Scientist: The target is a core-binding (CB) domain-containing protein from Gammaproteobacteria: MEKEIFTNDSECRKCLEPLQRKFEGYLARNLSPRTVRKQTTIIGLFIDFLCFDCALKNLDEITVGMANSYFRRWYISKIGDATESELKTAIKKFFVFLDEEMGIRNEKVLCSFKRK

The starting antibody Fv, with heavy (HC) and light (LC) chains each numbered sequentially, is: VH: EVKLHQSGAELVNPGASVKISCKAPGYYFKYSTIEWVKQRPGHGLEWIGEIYPKNGLANYNEKFKDKATFTADTSSNTAYMQLSSLTSDDSAVYYCAKNSFRYWGQGTTVTVSS VL: DIELTQSPSSMYASLGERVTITCKASQDVDEKLNWFQQKPGKSPKTLIYHANKLQDGVPSRFSGSGSGQDYSLIISSLEFEDMGIYYCLQSSGDTDTFGGGTKLELK

Colleague: All structures and binding outcomes here are predictions, not measurements.

Scientist: What happens with HC Tyr31 to Ser plus HC Tyr52 to Phe?

Colleague: The mutant scores far below the starting design, our baseline. In CDR-H1 and CDR-H2, these tyrosines rest against the target's helical Leu45 and Thr41, respectively. Serine gives up a ring and phenylalanine a hydroxyl, but no reliable pose emerges to show which matters.

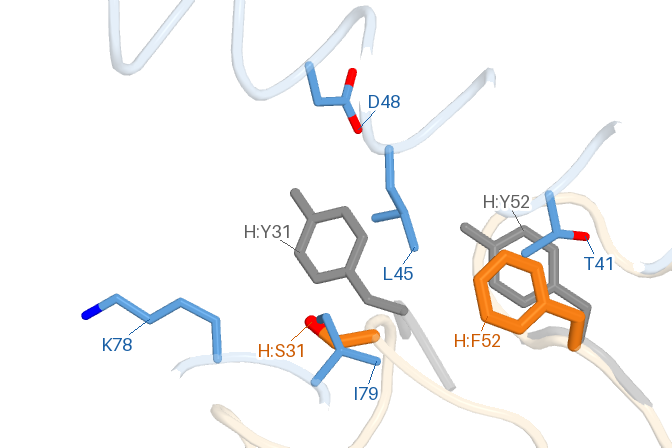
HC Tyr31 to Ser and Tyr52 to Phe are overlaid on the baseline pose near target Thr41 and Leu45, with old side chains gray, new ones orange and target residues blue. Each close-up shows one of several predicted models, with close polar atoms joined by dashes; the discussion ignores those that don't recur across predictions.

Scientist: And HC Ser32 to Arg?

Colleague: The modelled interaction gets much weaker. This CDR-H1 serine hydrogen-bonds to Asp81 in a target loop. Arginine offers a complementary charge, yet the docking becomes uncertain, perhaps because it is too long for the space.

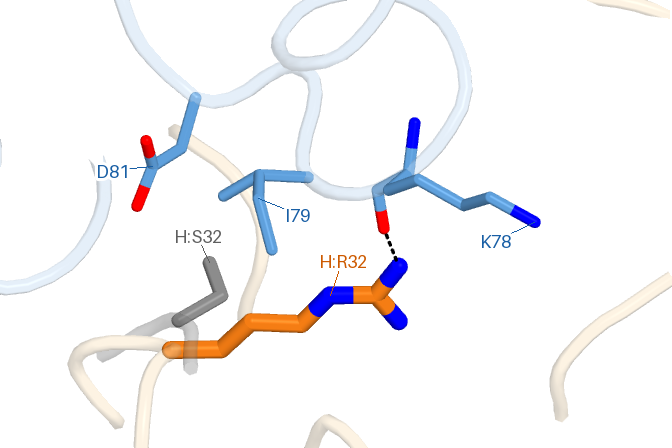
HC Ser32 to Arg is shown with target Lys78, Ile79 and Asp81.

Scientist: How does HC Tyr31 to Arg fare?

Colleague: It is expected to hurt badly. The model cannot place this mutant with confidence. A flexible, charged side chain is probably a poor substitute for a ring against the target's hydrophobic Leu45.

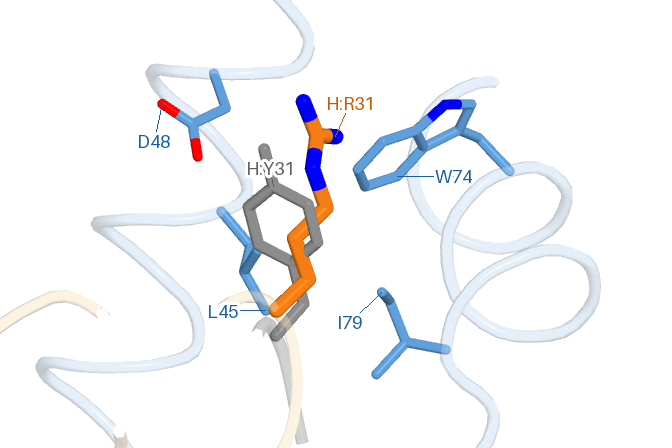
HC Tyr31 to Arg is shown with target Leu45, Asp48, Trp74 and Ile79.

Scientist: What about HC Tyr31 to Leu with LC His50 to Asn?

Colleague: That is expected to be a much weaker binder, with no dependable pose. Leucine stays hydrophobic but lacks the flat ring that meets target Leu45. Asparagine is smaller than the CDR-L2 histidine lying along target Asp81, Ala82 and Thr83. Either could cost packing.

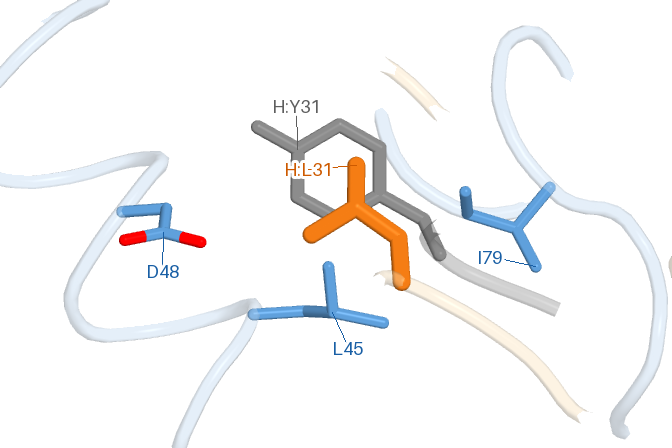
HC Tyr31 to Leu is shown with target Leu45, Asp48 and Ile79.

Scientist: Suppose we combine HC Ser32 to Pro and HC Tyr52 to Thr.

Colleague: The pair scores below the baseline. Proline has no hydroxyl to bond with target Asp81, and threonine may not reach target Thr41 as tyrosine does. The binding geometry is unresolved, so both explanations are tentative.

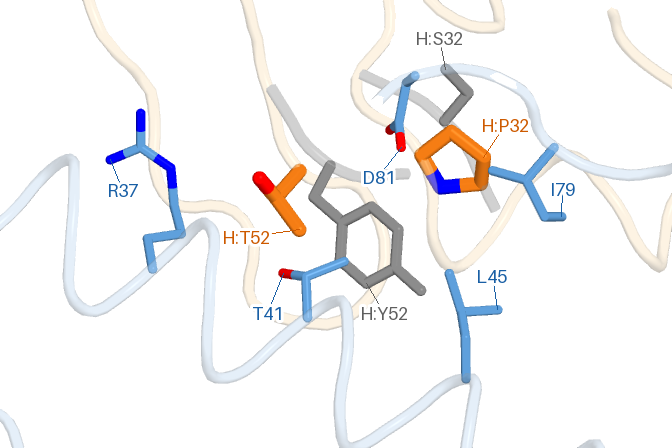
HC Ser32 to Pro and Tyr52 to Thr are shown with target Arg37, Thr41 and Asp81.

Scientist: What does LC Lys32 to Tyr do?

Colleague: It weakens the modelled interaction sharply. The CDR-L1 lysine lies against the target's helical Glu86 and forms a salt bridge with it. Neutral tyrosine cannot keep that charge pair, which may be why no clear pose remains.

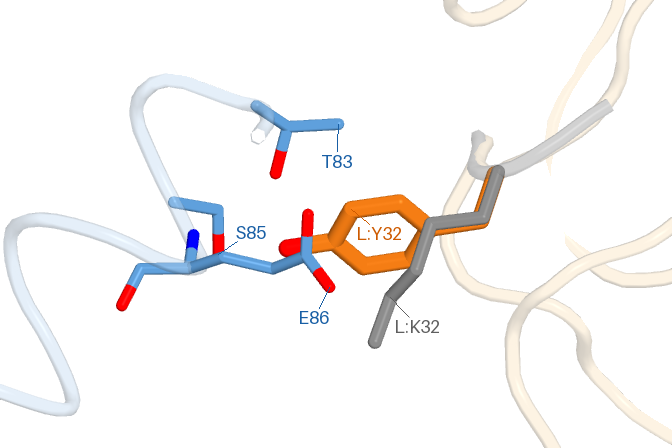
LC Lys32 to Tyr is overlaid on the baseline pose near target Thr83, Ser85 and Glu86.

Scientist: And HC Glu50 to Lys together with HC Lys54 to Asp?

Colleague: This mutant falls far below the baseline in score, and its placement is uncertain. Within CDR-H2, Glu50 forms a salt bridge with target Arg34, while Lys54 sits near the like-charged target Arg13. Aspartate might ease that repulsion, but lysine at 50 would turn an attraction into a new repulsion, making it the likelier culprit.

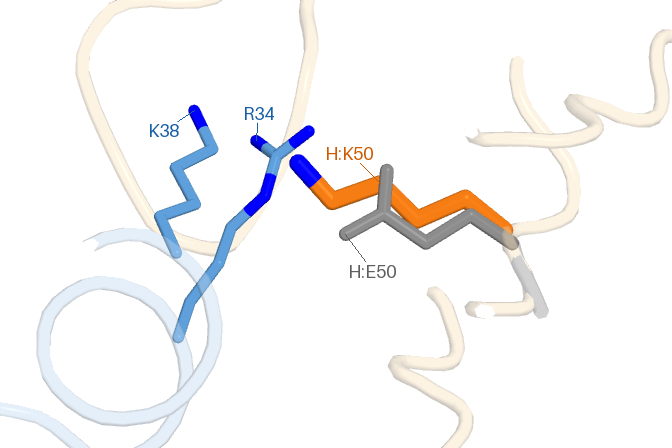
HC Glu50 to Lys is overlaid on the baseline pose near target Arg34 and Lys38.

Scientist: How about LC Gly93 to Asp?

Colleague: It is expected to hurt. This CDR-L3 glycine hydrogen-bonds to target Arg34 through its backbone. An acid sounds suitable there, but the mutant has no trustworthy pose. Possibly the loop needs glycine's conformational freedom to present that backbone.

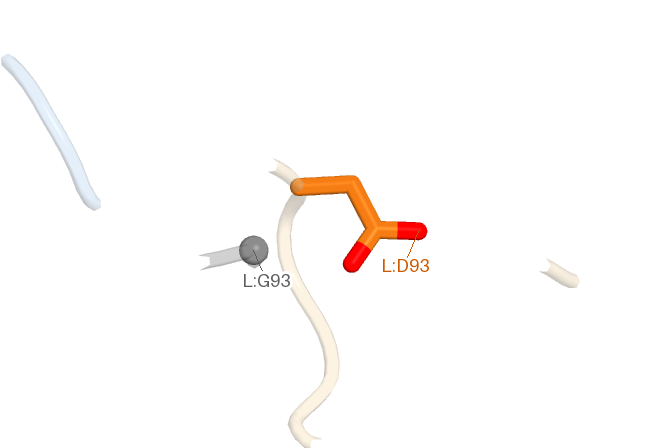
LC Gly93 to Asp is shown, with no target residue close enough to draw.

Scientist: What comes of HC Lys54 to Arg plus HC Asn59 to Ile?

Colleague: The modelled interaction gets weaker. Arginine keeps a positive charge where lysine neighbors target Arg13. Isoleucine removes a CDR-H2 amide that only grazes target Arg34 and Arg37. With the docking unsettled, these contacts offer no clear explanation.

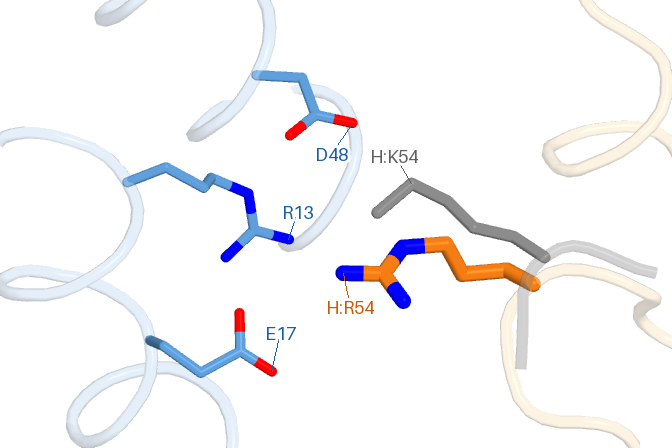
HC Lys54 to Arg is overlaid on the baseline pose near target Arg13, Glu17 and Asp48.

Scientist: And HC Asn99 to Leu with LC Gly93 to Lys?

Colleague: That is expected to be a far weaker binder. Asn99, in CDR-H3, hydrogen-bonds to the backbone of target Ile79, which leucine's side chain cannot do. Lysine replaces the flexible glycine and may bring positive charge toward target Arg34. No convincing pose separates the effects.

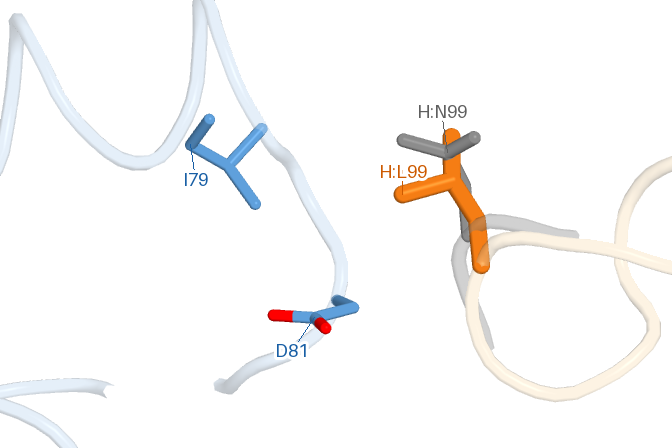
HC Asn99 to Leu is shown with target Ile79 and Asp81.

Scientist: What about HC Tyr52 to Leu alongside LC Asp96 to Ser?

Colleague: The mutant scores above the baseline and takes its place. Leucine nestles against target Arg37, whereas tyrosine meets Thr41; arginine's hydrocarbon stem can suit a nonpolar partner. In CDR-L3, Ser96 trades a salt bridge with target Arg34 for a hydrogen bond, and LC Thr95 gains a backbone bond to that arginine. The fit may matter more than the lost charge, though neither replacement can take sole credit.

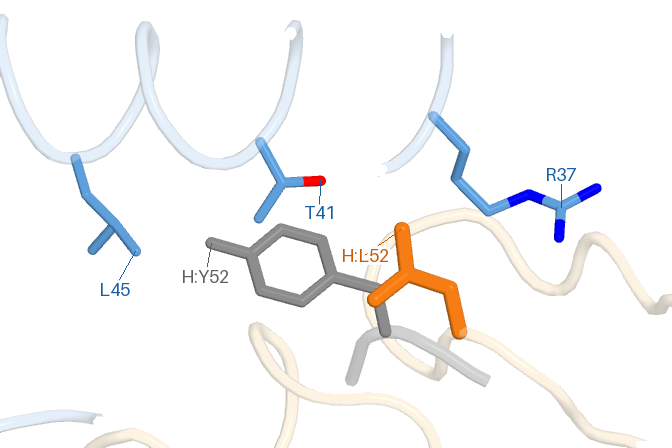
HC Tyr52 to Leu is shown with target Arg37, Thr41 and Leu45.

Scientist: From there, what do HC Leu52 to Phe and HC Asn55 to Tyr do?

Colleague: They are expected to hurt greatly. Leucine fits against target Arg37, while Asn55 has no lasting target contact. Two added rings may crowd CDR-H2, but the predicted arrangement is too uncertain to confirm it.

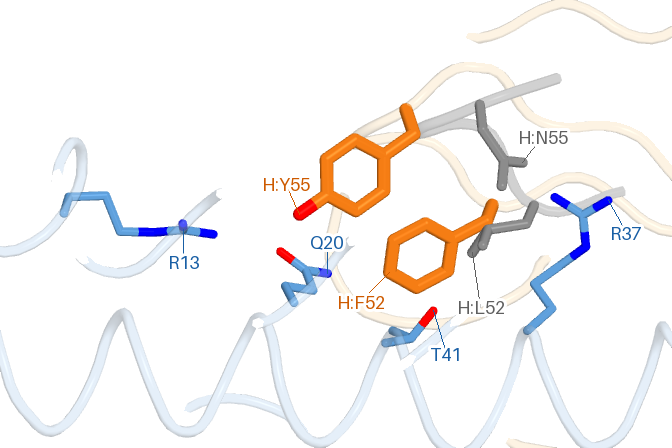
HC Leu52 to Phe and Asn55 to Tyr are shown with target Arg13, Gln20, Arg37 and Thr41.

Scientist: And HC Asn55 to Asp with LC Thr95 to His?

Colleague: The modelled interaction gets stronger, so both enter the baseline. Aspartate, about asparagine's size but negatively charged, makes a new salt bridge with target Arg37. HC Leu57 also gains a backbone hydrogen bond to that arginine. His95 loses threonine's backbone bond and only brushes target Arg34. The salt bridge is the plausible benefit, though it isn't tested alone.

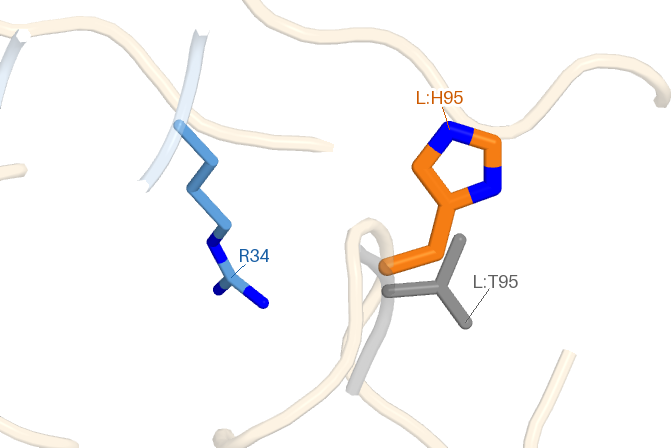
LC Thr95 to His is shown with target Arg34.

Scientist: How do LC His50 to Ala and LC Lys53 to Leu fare?

Colleague: They score far below the baseline, without a credible pose. Alanine removes the ring covering the target's Asp81 to Thr83 loop. Leucine removes a CDR-L2 positive charge that just reaches target Glu84. Losing the histidine's broader contact may matter more, but the pair cannot establish that.

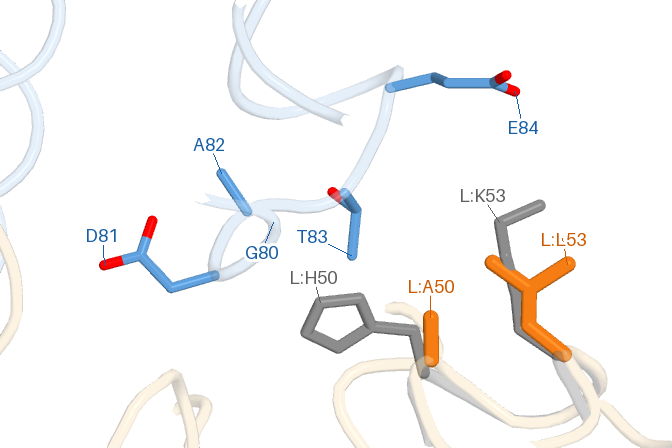
LC His50 to Ala and Lys53 to Leu are overlaid on the baseline pose near target Gly80 through Glu84.

Scientist: What about HC Asn99 to Tyr plus LC Asp94 to Leu?

Colleague: The modelled interaction becomes far weaker and the docking ambiguous. Bulky tyrosine is unlikely to reproduce asparagine's bond to the target Ile79 backbone. Leucine's side chain cannot make the hydrogen bond from CDR-L3 Asp94 to target Ser32. Either loss could contribute.

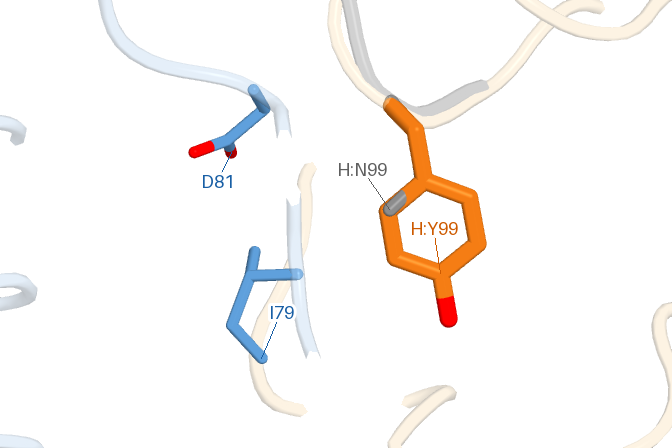
HC Asn99 to Tyr is shown with target Ile79 and Asp81.

Scientist: And HC Leu57 to Tyr with LC Glu31 to Asp?

Colleague: This is expected to be a stronger binder and becomes the baseline. At CDR-H2 position 57, the backbone bond to target Arg37 gives way to tyrosine lying against that residue, and aromatic rings often pair well with arginine. In CDR-L1, either acid makes only glancing contact with target Thr83. That suggests tyrosine contributes more, without proving it.

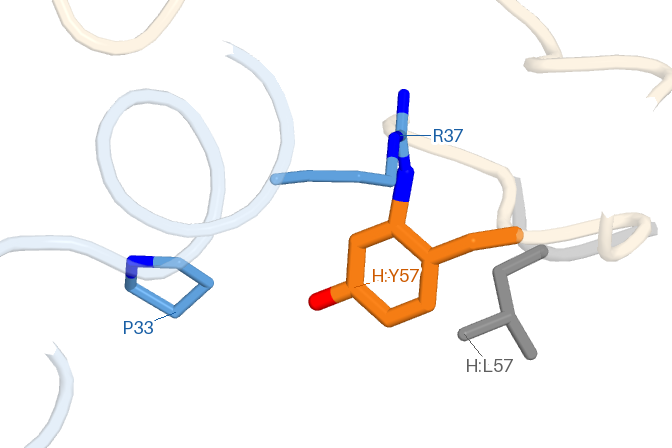
HC Leu57 to Tyr is shown with target Pro33 and Arg37.

Scientist: What does HC Ala58 to Thr do?

Colleague: It is expected to help, and it is kept. Neither residue contacts the target consistently, so the contacts don't explain the gain. Threonine might steady CDR-H2 beside Tyr57.

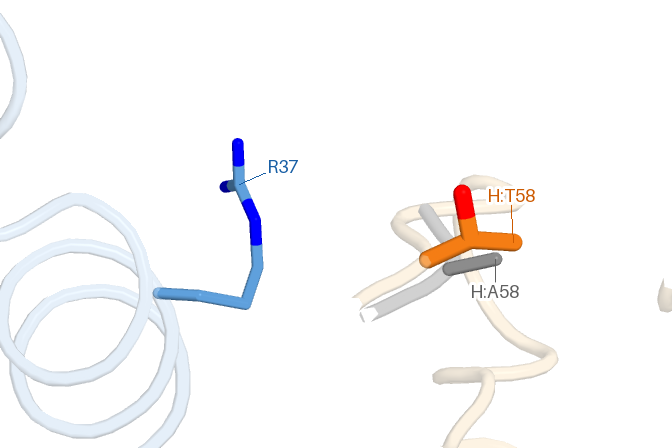
HC Ala58 to Thr is shown with target Arg37.

Scientist: Which design comes out best overall?

Colleague: That last mutant, which scores far above the start and has a confidently predicted interface. It carries HC Leu52, Asp55, Tyr57 and Thr58, plus LC Asp31, His95 and Ser96: VH: EVKLHQSGAELVNPGASVKISCKAPGYYFKYSTIEWVKQRPGHGLEWIGEILPKDGYTNYNEKFKDKATFTADTSSNTAYMQLSSLTSDDSAVYYCAKNSFRYWGQGTTVTVSS VL: DIELTQSPSSMYASLGERVTITCKASQDVDDKLNWFQQKPGKSPKTLIYHANKLQDGVPSRFSGSGSGQDYSLIISSLEFEDMGIYYCLQSSGDHSTFGGGTKLELK

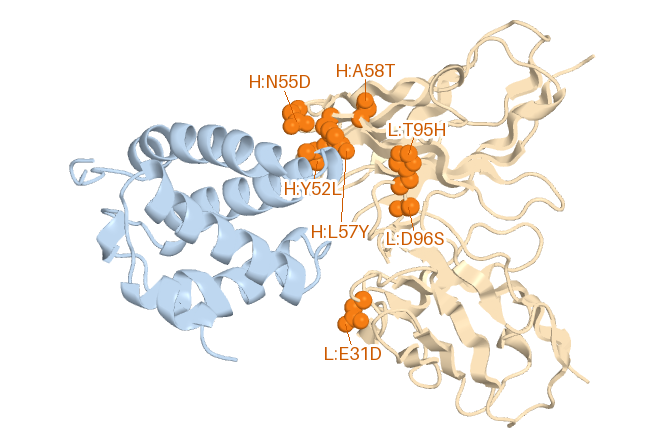
The final complex has the target in pale blue, the binder in pale orange and side chains that differ from the start as orange spheres.

Scientist: So what does this target want from a binder?

Colleague: The predictions favor complementing its two helical arginines. Target Arg37 takes an acid at HC 55, leucine at HC 52 and a ring at HC 57, which also meets target Pro33. Target Arg34 takes HC Glu50 and hydrogen bonds from LC Ser96 and the LC Gly93 backbone, while LC Asp94 bonds to target Ser32.

Elsewhere, they favor aromatic packing: HC Tyr31 against target Thr41 and Leu45, HC Tyr28 against target Trp74, Lys78 and Ile79, and LC His50 along the target's Asp81 to Thr83 loop. Compact polar side chains suit HC 32 and 99, which bond to target Asp81 and the Ile79 backbone. HC Ser100 and Arg102 add contacts with target Asp81 and Gly80, and LC 32 needs a positive charge for target Glu86.

The predictions argue against removing the HC Tyr31 ring, enlarging HC Ser32 or LC Gly93, and neutralizing LC Lys32. Positive charge facing target Arg34 and replacements of HC Asn99 or LC His50 also look unfavorable, though that evidence comes only from paired replacements.